# An antibody Fv against the bacterial UPF0102 protein HMPREF9081_1532

The starting design is an antibody Fv that sits across a helical stretch of its target, the bacterial UPF0102 protein HMPREF9081_1532, and reaches the neighbouring loops and a strand.

Target: MSNKAIGNRGETCAAEYLRRQGYRILACNYRTKIGEIDIIADDHGTLVFIEVKTRRSVRCGTPAEAVHYRKQQKIIQTAYWYLRAHHMESCLCRFDVLEVYAMNDGWKIHQIKAAFEA

Starting design: VH: QVQLQQSGPRLVRPSQTLSLTCAISGDSISSSSSEWSWIRQSPSRGLEWLGRTLYRSTWDDDYAVSVKSRITVNPDTSRNQFTLQLNSVTPEDTALYYCARARRIDRFGPFVLDYWGQGTLVTVSS VL: QSALTQPASVSGSPGQSITISCTGTSSVFFSELYISWYQQHPDKAPKVLLYELSRRVSGVSSRFSGSKSGNTASLTISGLQAEDQADYHCSSLDDDFIYVFGGGTKLTVL

Predicted structure:
């Protein structure tokens, strides 16, 4: 399975996981001139901007090649566009990373809440 | 009130290292909301950003390509200051040097250089 | 050389309006969110006037306004006053979030 195909299935798995956790999915693959956000969701009144990282490896707990500064800034600025476009500037906000591991017997998900701050 | 106070020598000989210090009051160098930059100004090149340091769980730095091989920006948390070191200077490094803070004015908005030091004119000559 | 081009000088009389241009490439001006303007009086550090193209920093007179058309950003100063005589610098961030400055424009108030 190609990296792109694994990535697409990983994002689908992430969205399903979040729905089971009670999140309401507001947007997927939200793109602007500045960057993109994989999932935007409402977690019981908190607006959550989510980066999905899909892994083939069992190197769990590599924090993973954590979202580096420039990528964080692209996500934060894309979120700013979303907030302005939807008049949600005063909402509680959080930036999460969902690690999705492709395992032989399925998918394993590790959510890192508040993985970085703006 | 945030203040940036610069210090360092005003004359440096070619091939030596230029070293400047920026002391911070009214903010913390390890604030996760702030970035700390050095900028220089010369008549021929105008304002030129040189590099920054910032703390986001670890220290990170970025440098302009033009000086990347010669520059280091070092935080000093115990003194709440940061330094510029520019190695192997030439007369082309003669400039007015500023330190500056970058911070978001609006929630999640872009960083803006909102506070600047007083400037230090450094002359590189033999 | 700067990726942002400004005229070297402009001049105006008290009470008039003047405009200072800043022209960039589409790659440097990919978003107006990063366009800022700085005022610099002689022997002083630059001071930010506008950010996000047209938003004024607190305490900046409404005589200062910003706009953009295509790849040219403009700073307009209305009701020109003697104290407006200064250098003006535009800036943006490139796609690596590195600051880029224009060459600066000297405004003379005649």
């Amino acid at each position: 399975m190609s990296n792109k195909a694994i990535g697409n299935r990983g994002e689908t798995c992430a969205a399903e996981y979040l729905r089971r956790q009670g999140y309401r999915i507001l947007a997927c693959n939200y793109r602007t001139k500045i960057g993109e956000i994989d999932i935007i969701a409402d977690d019981h009144g908190t607006l959550v901007f989510i980066e999905v990282k899909t892994r083939r490896s069992v190197r769990c707990g590599t924090p993973a090649e954590a979202v580096h500064y420039r990528k964080q800034q692209k996500i934060i600025q894309t979120a700013y566009w979303y907030l302005r476009a939807h008049h949600m500037e005063s909402c509680l906000c959080r930036f999460d990373v969902l690690e999705v591991y492709a395992m032989n017997d399925g998918w394993k998900i590790h959510q890192i809440k508040a993985a970085f701050e703006a | 009130q945030v203040q940036l106070q610069q210090s360092g020598p005003r004359l440096v000989r070619p091939s030596q290292t230029l070293s400047l210090t920026c002391a911070i009051s009214g903010d913390s160098i390890s604030s996760s909301s702030s970035e700390w930059s050095w900028i220089r100004q010369s008549p021929s090149r105008g304002l030129e950003w040189l590099g920054r340091t910032l703390y986001r769980s670890t220290w990170d730095d970025d440098y302009a390509v033009s000086v990347k091989s010669r520059i280091t920006v070092n935080p000093d948390t115990s003194r709440n200051q940061f330094t510029l070191q520019l190695n192997s200077v030439t007369p082309e490094d003669t400039a007015l040097y500023y330190c500056a803070r970058a911070r978001r004015i609006d929630r999640f908005g872009p960083f803006v250089l909102d506070y600047w030091g007083q400037g230090t004119l450094v002359t590189v000559s033999s | 050389q700067s990726a942002l081009t400004q005229p070297a000088s402009v001049s105006g009389s008290p009470g008039q309006s003047i405009t200072i241009s800043c022209t960039g490439t589409s790659s440097v001006f990919f978003s107006e969110l990063y366009i800022s303007w700085y005022q610099q009086h002689p022997d002083k550090a630059p001071k930010v006037l506008l950010y996000e193209l047209s938003r004024r920093v607190s305490g900046v007179s409404s005589r200062f306004s910003g706009s953009k058309s295509g790849n040219t950003a403009s700073l307009t100063i209305s009701g020109l006053q003697a104290e407006d005589q200064a250098d003006y610098h535009c800036s943006s961030l490139d796609d690596d979030f590195i600051y880029v400055f224009g060459g600066g424009t000297k405004l003379t108030v005649l």

Residues are numbered sequentially along each chain, without an antibody numbering scheme. All structures and outcomes here are computed predictions, not measurements, and real binding may differ.

In CDR-H3, heavy-chain F108 rests against target Y80, L83, C93, F95 and A118, while the loop's backbone hydrogen-bonds to target Q77. Other heavy-chain residues meet target Y69, R70 and Q73. The light chain covers target I34, K74 and W81, and light-chain E52 forms a salt bridge with target R84. Each mutant is made from, and compared with, the best design so far, called the parent.

## CDR-L3 and CDR-H3 along the helix

The first mutant combines heavy-chain D106Y with light-chain F97E and ranks worse, so the parent stays. In the parent, the aspartate only grazes target Y80, and the phenylalanine lies against target Q73 and K74. Neither replacement can be placed reliably. Losing the aromatic packing is a plausible cost, but the two effects cannot be separated.

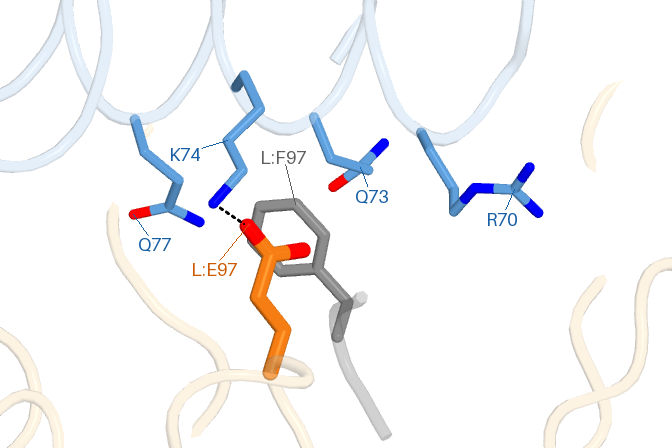
Light-chain F97E, with the old side chain gray, the new one orange, and target R70, Q73, K74 and Q77 blue. Each close-up shows one of several predicted models, with close polar atoms joined by dashes; only those that persist from model to model count as bonds in the text.

Light-chain D95T ranks better and becomes the parent. Threonine keeps the backbone hydrogen bond to target K74 and adds packing against target I34. Nearby, light-chain F30 gains contact with target K33 and W81, and light-chain S31 with W81, although light-chain Y34 stops packing against target Q77. An uncharged side chain probably suits the hydrophobic I34 better than a carboxylate does.

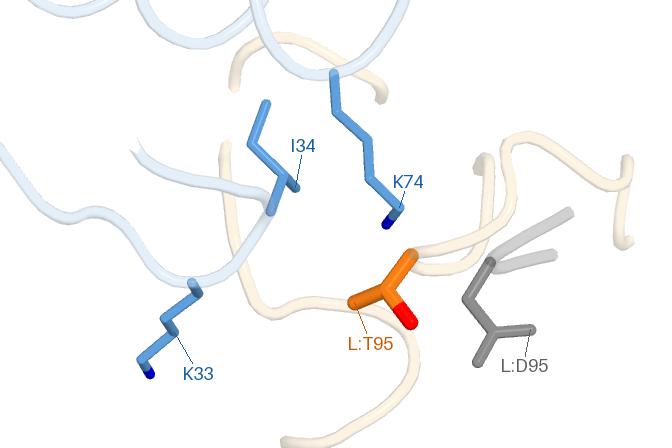
Light-chain D95T beside target K33, I34 and K74.

With heavy-chain P110S, the design ranks far worse, and the mutation is dropped. Proline lies against target Y80, whereas the position of the serine is uncertain. Proline both supplies a nonpolar surface and restricts the backbone, so serine may cost the loop its shape as well as a contact.

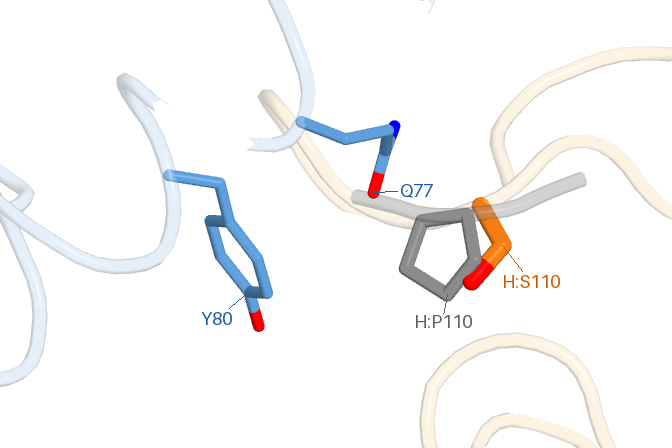
Heavy-chain P110S beside target Q77 and Y80.

Light-chain T95W ranks worse, and threonine stays. Tryptophan retains the contacts with target I34 and K74 and also reaches K33. Its neighbours gain some packing, but light-chain F30 and Y34 no longer pack against target W81, and light-chain D96 loses a salt bridge to target K74. The bulky ring seems to make its contacts at their expense.

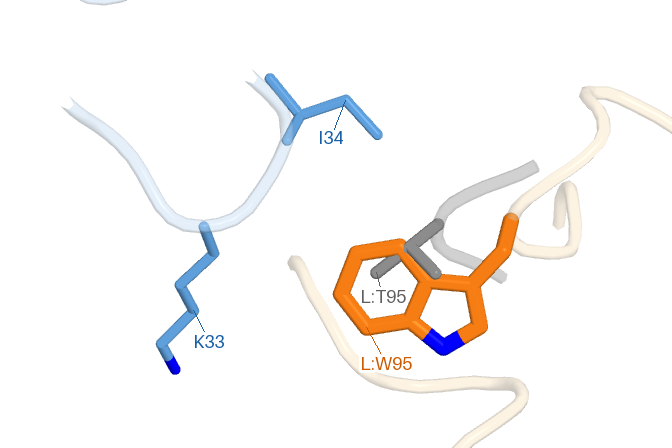
Light-chain T95W beside target K33 and I34.

## CDR-L1 and CDR-H3 around target Q77

The light-chain Y34F mutant ranks better and takes over as parent. Tyrosine hydrogen-bonds to target Q77 and W81 and leans on W81, while phenylalanine settles against target I34 and Q77. Heavy-chain P110 also gains packing against Q77. A buried hydroxyl must repay the cost of leaving water, and here a plain ring may fit better despite the lost hydrogen bonds.

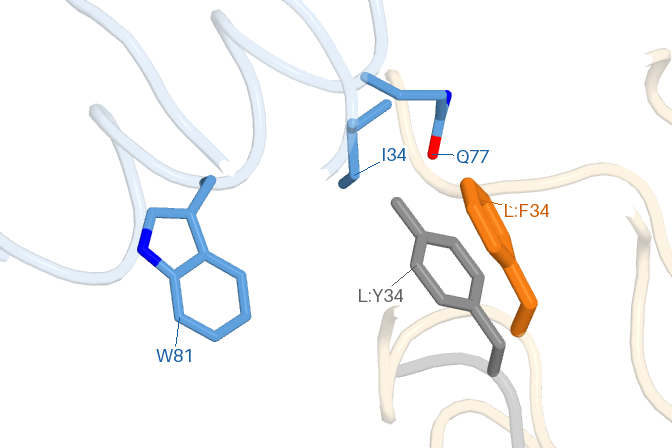
Light-chain Y34F among target I34, Q77 and W81.

Pairing heavy-chain P110Q with the reversal light-chain F34Y gives a mutant that ranks far worse, and neither is kept. Tyrosine recovers its two hydrogen bonds, but glutamine makes no stable contact where proline touched target Q77 and Y80. Heavy-chain G109 also loses its backbone hydrogen bond to Q77, suggesting a disturbed loop. Given the earlier single mutants, both changes probably contribute.

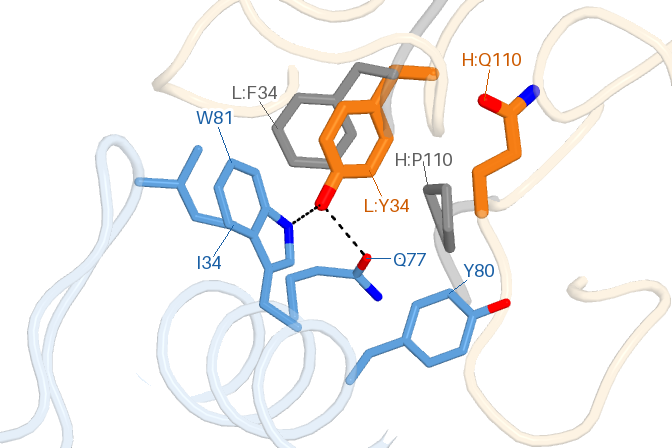
Light-chain F34Y and heavy-chain P110Q with target I34, Q77, Y80 and W81.

## The CDR-H3 tip and its light-chain neighbours

Heavy-chain F108L together with light-chain F30V ranks better, and both pass into the new parent. Leucine keeps the packing against target I76, C93, F95 and A118 and the backbone hydrogen bond to Q77, while giving up Y80 and L83. Valine only brushes target K33, where phenylalanine covered K33 and I34. Leucine may fit the hydrophobic patch more comfortably, but neither mutation can be credited alone.

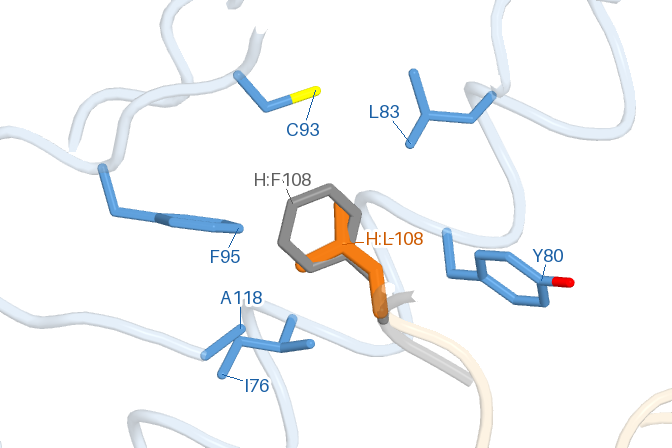
Heavy-chain F108L among target I76, Y80, L83, C93, F95 and A118.

A mutant carrying heavy-chain R107K and light-chain F97Y ranks far worse and is set aside. Arginine hydrogen-bonds to the backbone of target E89 and C91; lysine has the same charge but hardly reaches the target. Tyrosine adds a hydrogen bond to the backbone of target Q73 but loses the phenylalanine's packing against I34 and K74. Either loss could explain the result.

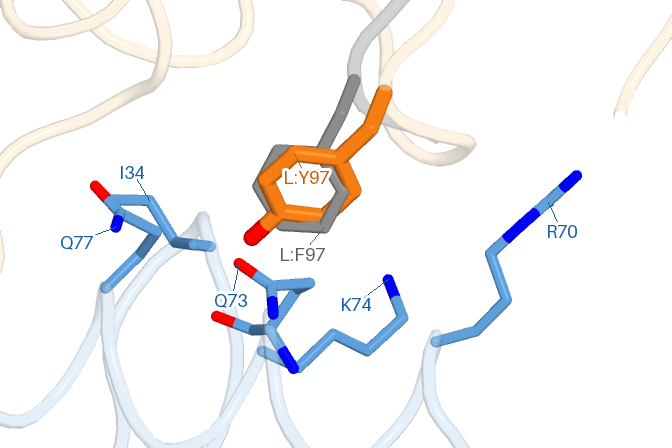
Light-chain F97Y with target I34, R70, Q73, K74 and Q77.

Heavy-chain P110T ranks far worse, so proline remains. Threonine makes only glancing contact with target Q77 and none with Y80, and heavy-chain D106 loses its hydrogen bond to Y80. As with serine and glutamine, a polar side chain apparently cannot replace the proline ring's packing and backbone restraint.

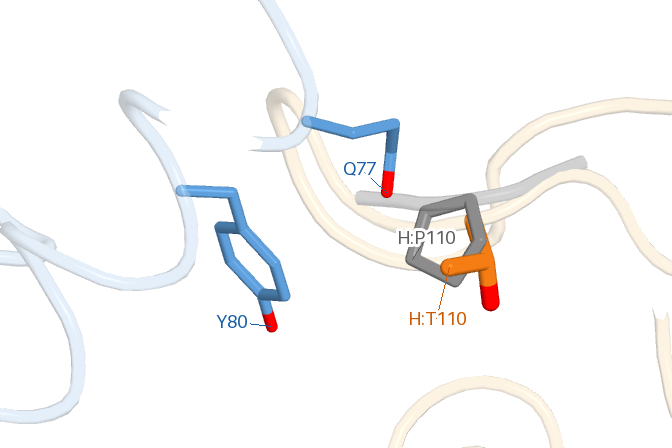
Heavy-chain P110T beside target Q77 and Y80.

Heavy-chain F111M leaves the ranking about the same and is not carried forward. Phenylalanine just skims target Y69 and Q73, and methionine has no lasting target contact, so there is probably little to lose.

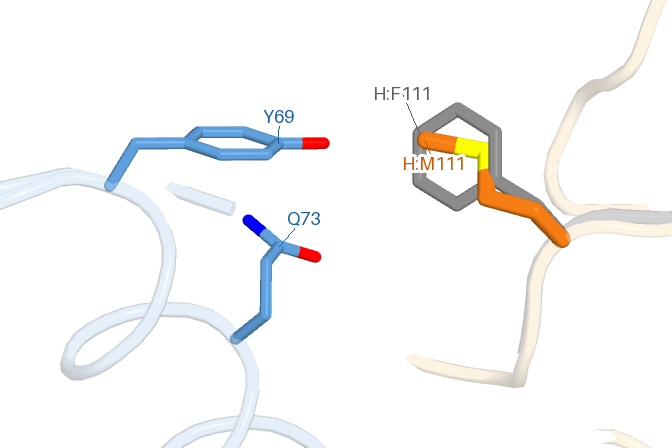
Heavy-chain F111M near target Y69 and Q73.

## The light chain near target K33

Light-chain T95S ranks about level with the parent, which is retained. In this parent, threonine only grazes target K33 and K74, and serine grazes K74 alone. The methyl group thus appears dispensable. Taken with aspartate and tryptophan, this suggests that being small and uncharged matters more here than any particular contact.

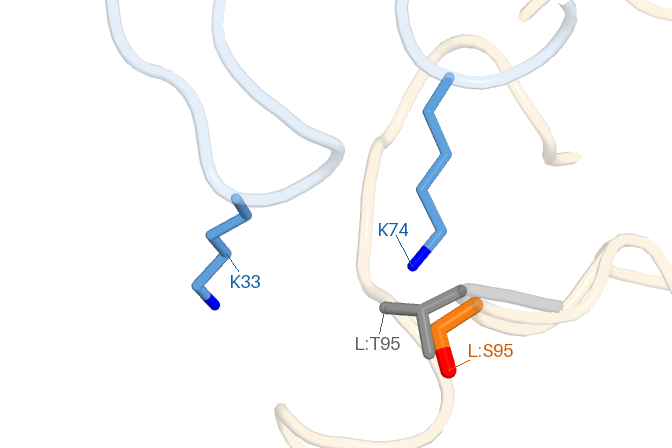
Light-chain T95S near target K33 and K74.

With light-chain S26E, the ranking is essentially unchanged, and serine stays. A backbone hydrogen bond to target K33 gives way to a salt bridge with the same residue. Water competes well for charged groups, which may make this an even trade.

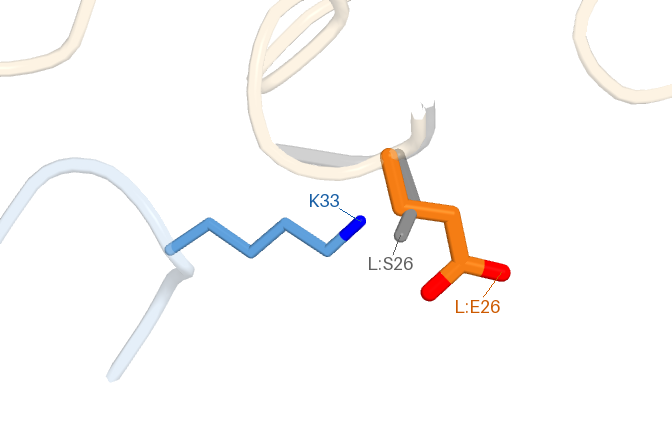
Light-chain S26E beside target K33.

## CDR-L2 and CDR-H3 around target Y80

Light-chain E52W ranks far worse and is discarded. Glutamate packs against target Y80, hydrogen-bonds to it and pairs with target R84; tryptophan keeps only the packing. Heavy-chain D106 also loses its hydrogen bond to Y80, and heavy-chain L108 its contact with target C93. A carboxylate seems well matched to this spot, where it can serve both a hydroxyl and a positive charge.

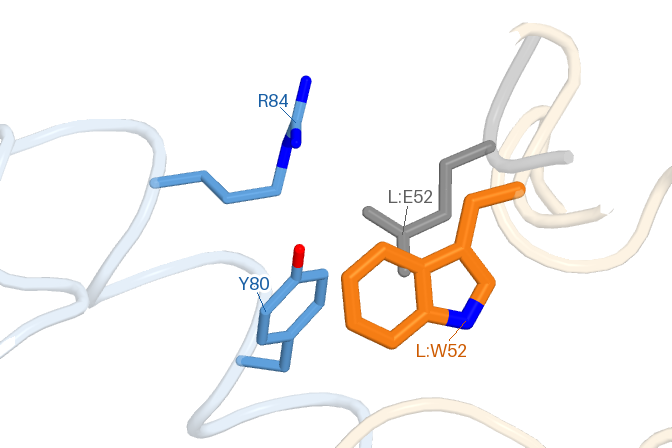
Light-chain E52W beside target Y80 and R84.

The combination of heavy-chain G109R and light-chain R55H ranks far worse, leaving the parent in place. The new heavy-chain arginine packs against and hydrogen-bonds to target Y80, but glycine's backbone bond to target Q77 disappears. Histidine holds none of the light-chain arginine's contacts, including a hydrogen bond to Y80 and a salt bridge with target E89. Crowding in CDR-H3, the lost polar contacts or both may be responsible.

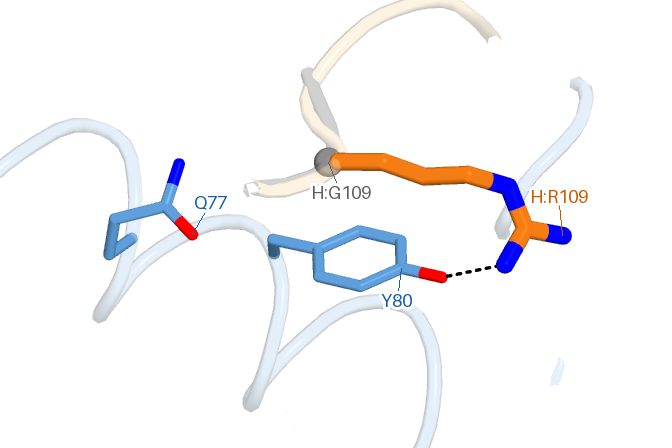
Heavy-chain G109R beside target Q77 and Y80.

## The interface as a whole

The best design carries heavy-chain F108L and light-chain F30V, Y34F and D95T. It ranks far better than the start, and its interface is predicted with confidence.

Final design: VH: QVQLQQSGPRLVRPSQTLSLTCAISGDSISSSSSEWSWIRQSPSRGLEWLGRTLYRSTWDDDYAVSVKSRITVNPDTSRNQFTLQLNSVTPEDTALYYCARARRIDRLGPFVLDYWGQGTLVTVSS VL: QSALTQPASVSGSPGQSITISCTGTSSVFVSELFISWYQQHPDKAPKVLLYELSRRVSGVSSRFSGSKSGNTASLTISGLQAEDQADYHCSSLDTDFIYVFGGGTKLTVL

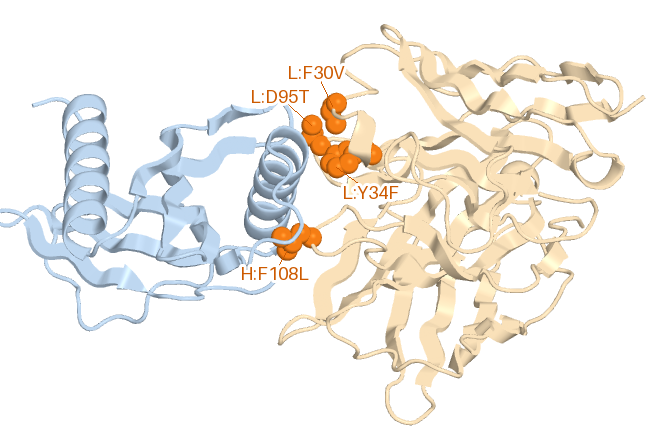
The final complex, with the target pale blue, the binder pale orange and the side chains that differ from the start as orange spheres.

The predictions favor a binder centred on target Q77 and Y80. On the heavy chain, this means proline at 110 and a hydrophobic residue such as leucine at 108, facing target I76, C93, F95 and A118. Heavy-chain G109 and R107 appear worth keeping for their hydrogen bonds, although each is changed only alongside another mutation.

On the light chain, the predictions favor phenylalanine at 34 against target I34 and Q77, glutamate at 52 for target Y80 and R84, and a small uncharged residue at 95. Support for light-chain F97 and R55 comes only from double mutants. Heavy-chain 111 and light-chain 26 tolerate the replacements tried.

The changes to avoid are polar substitutes for heavy-chain P110 and a bulky ring at light-chain 52 or 95. An added contact does not by itself improve predicted binding, especially when it displaces those around it.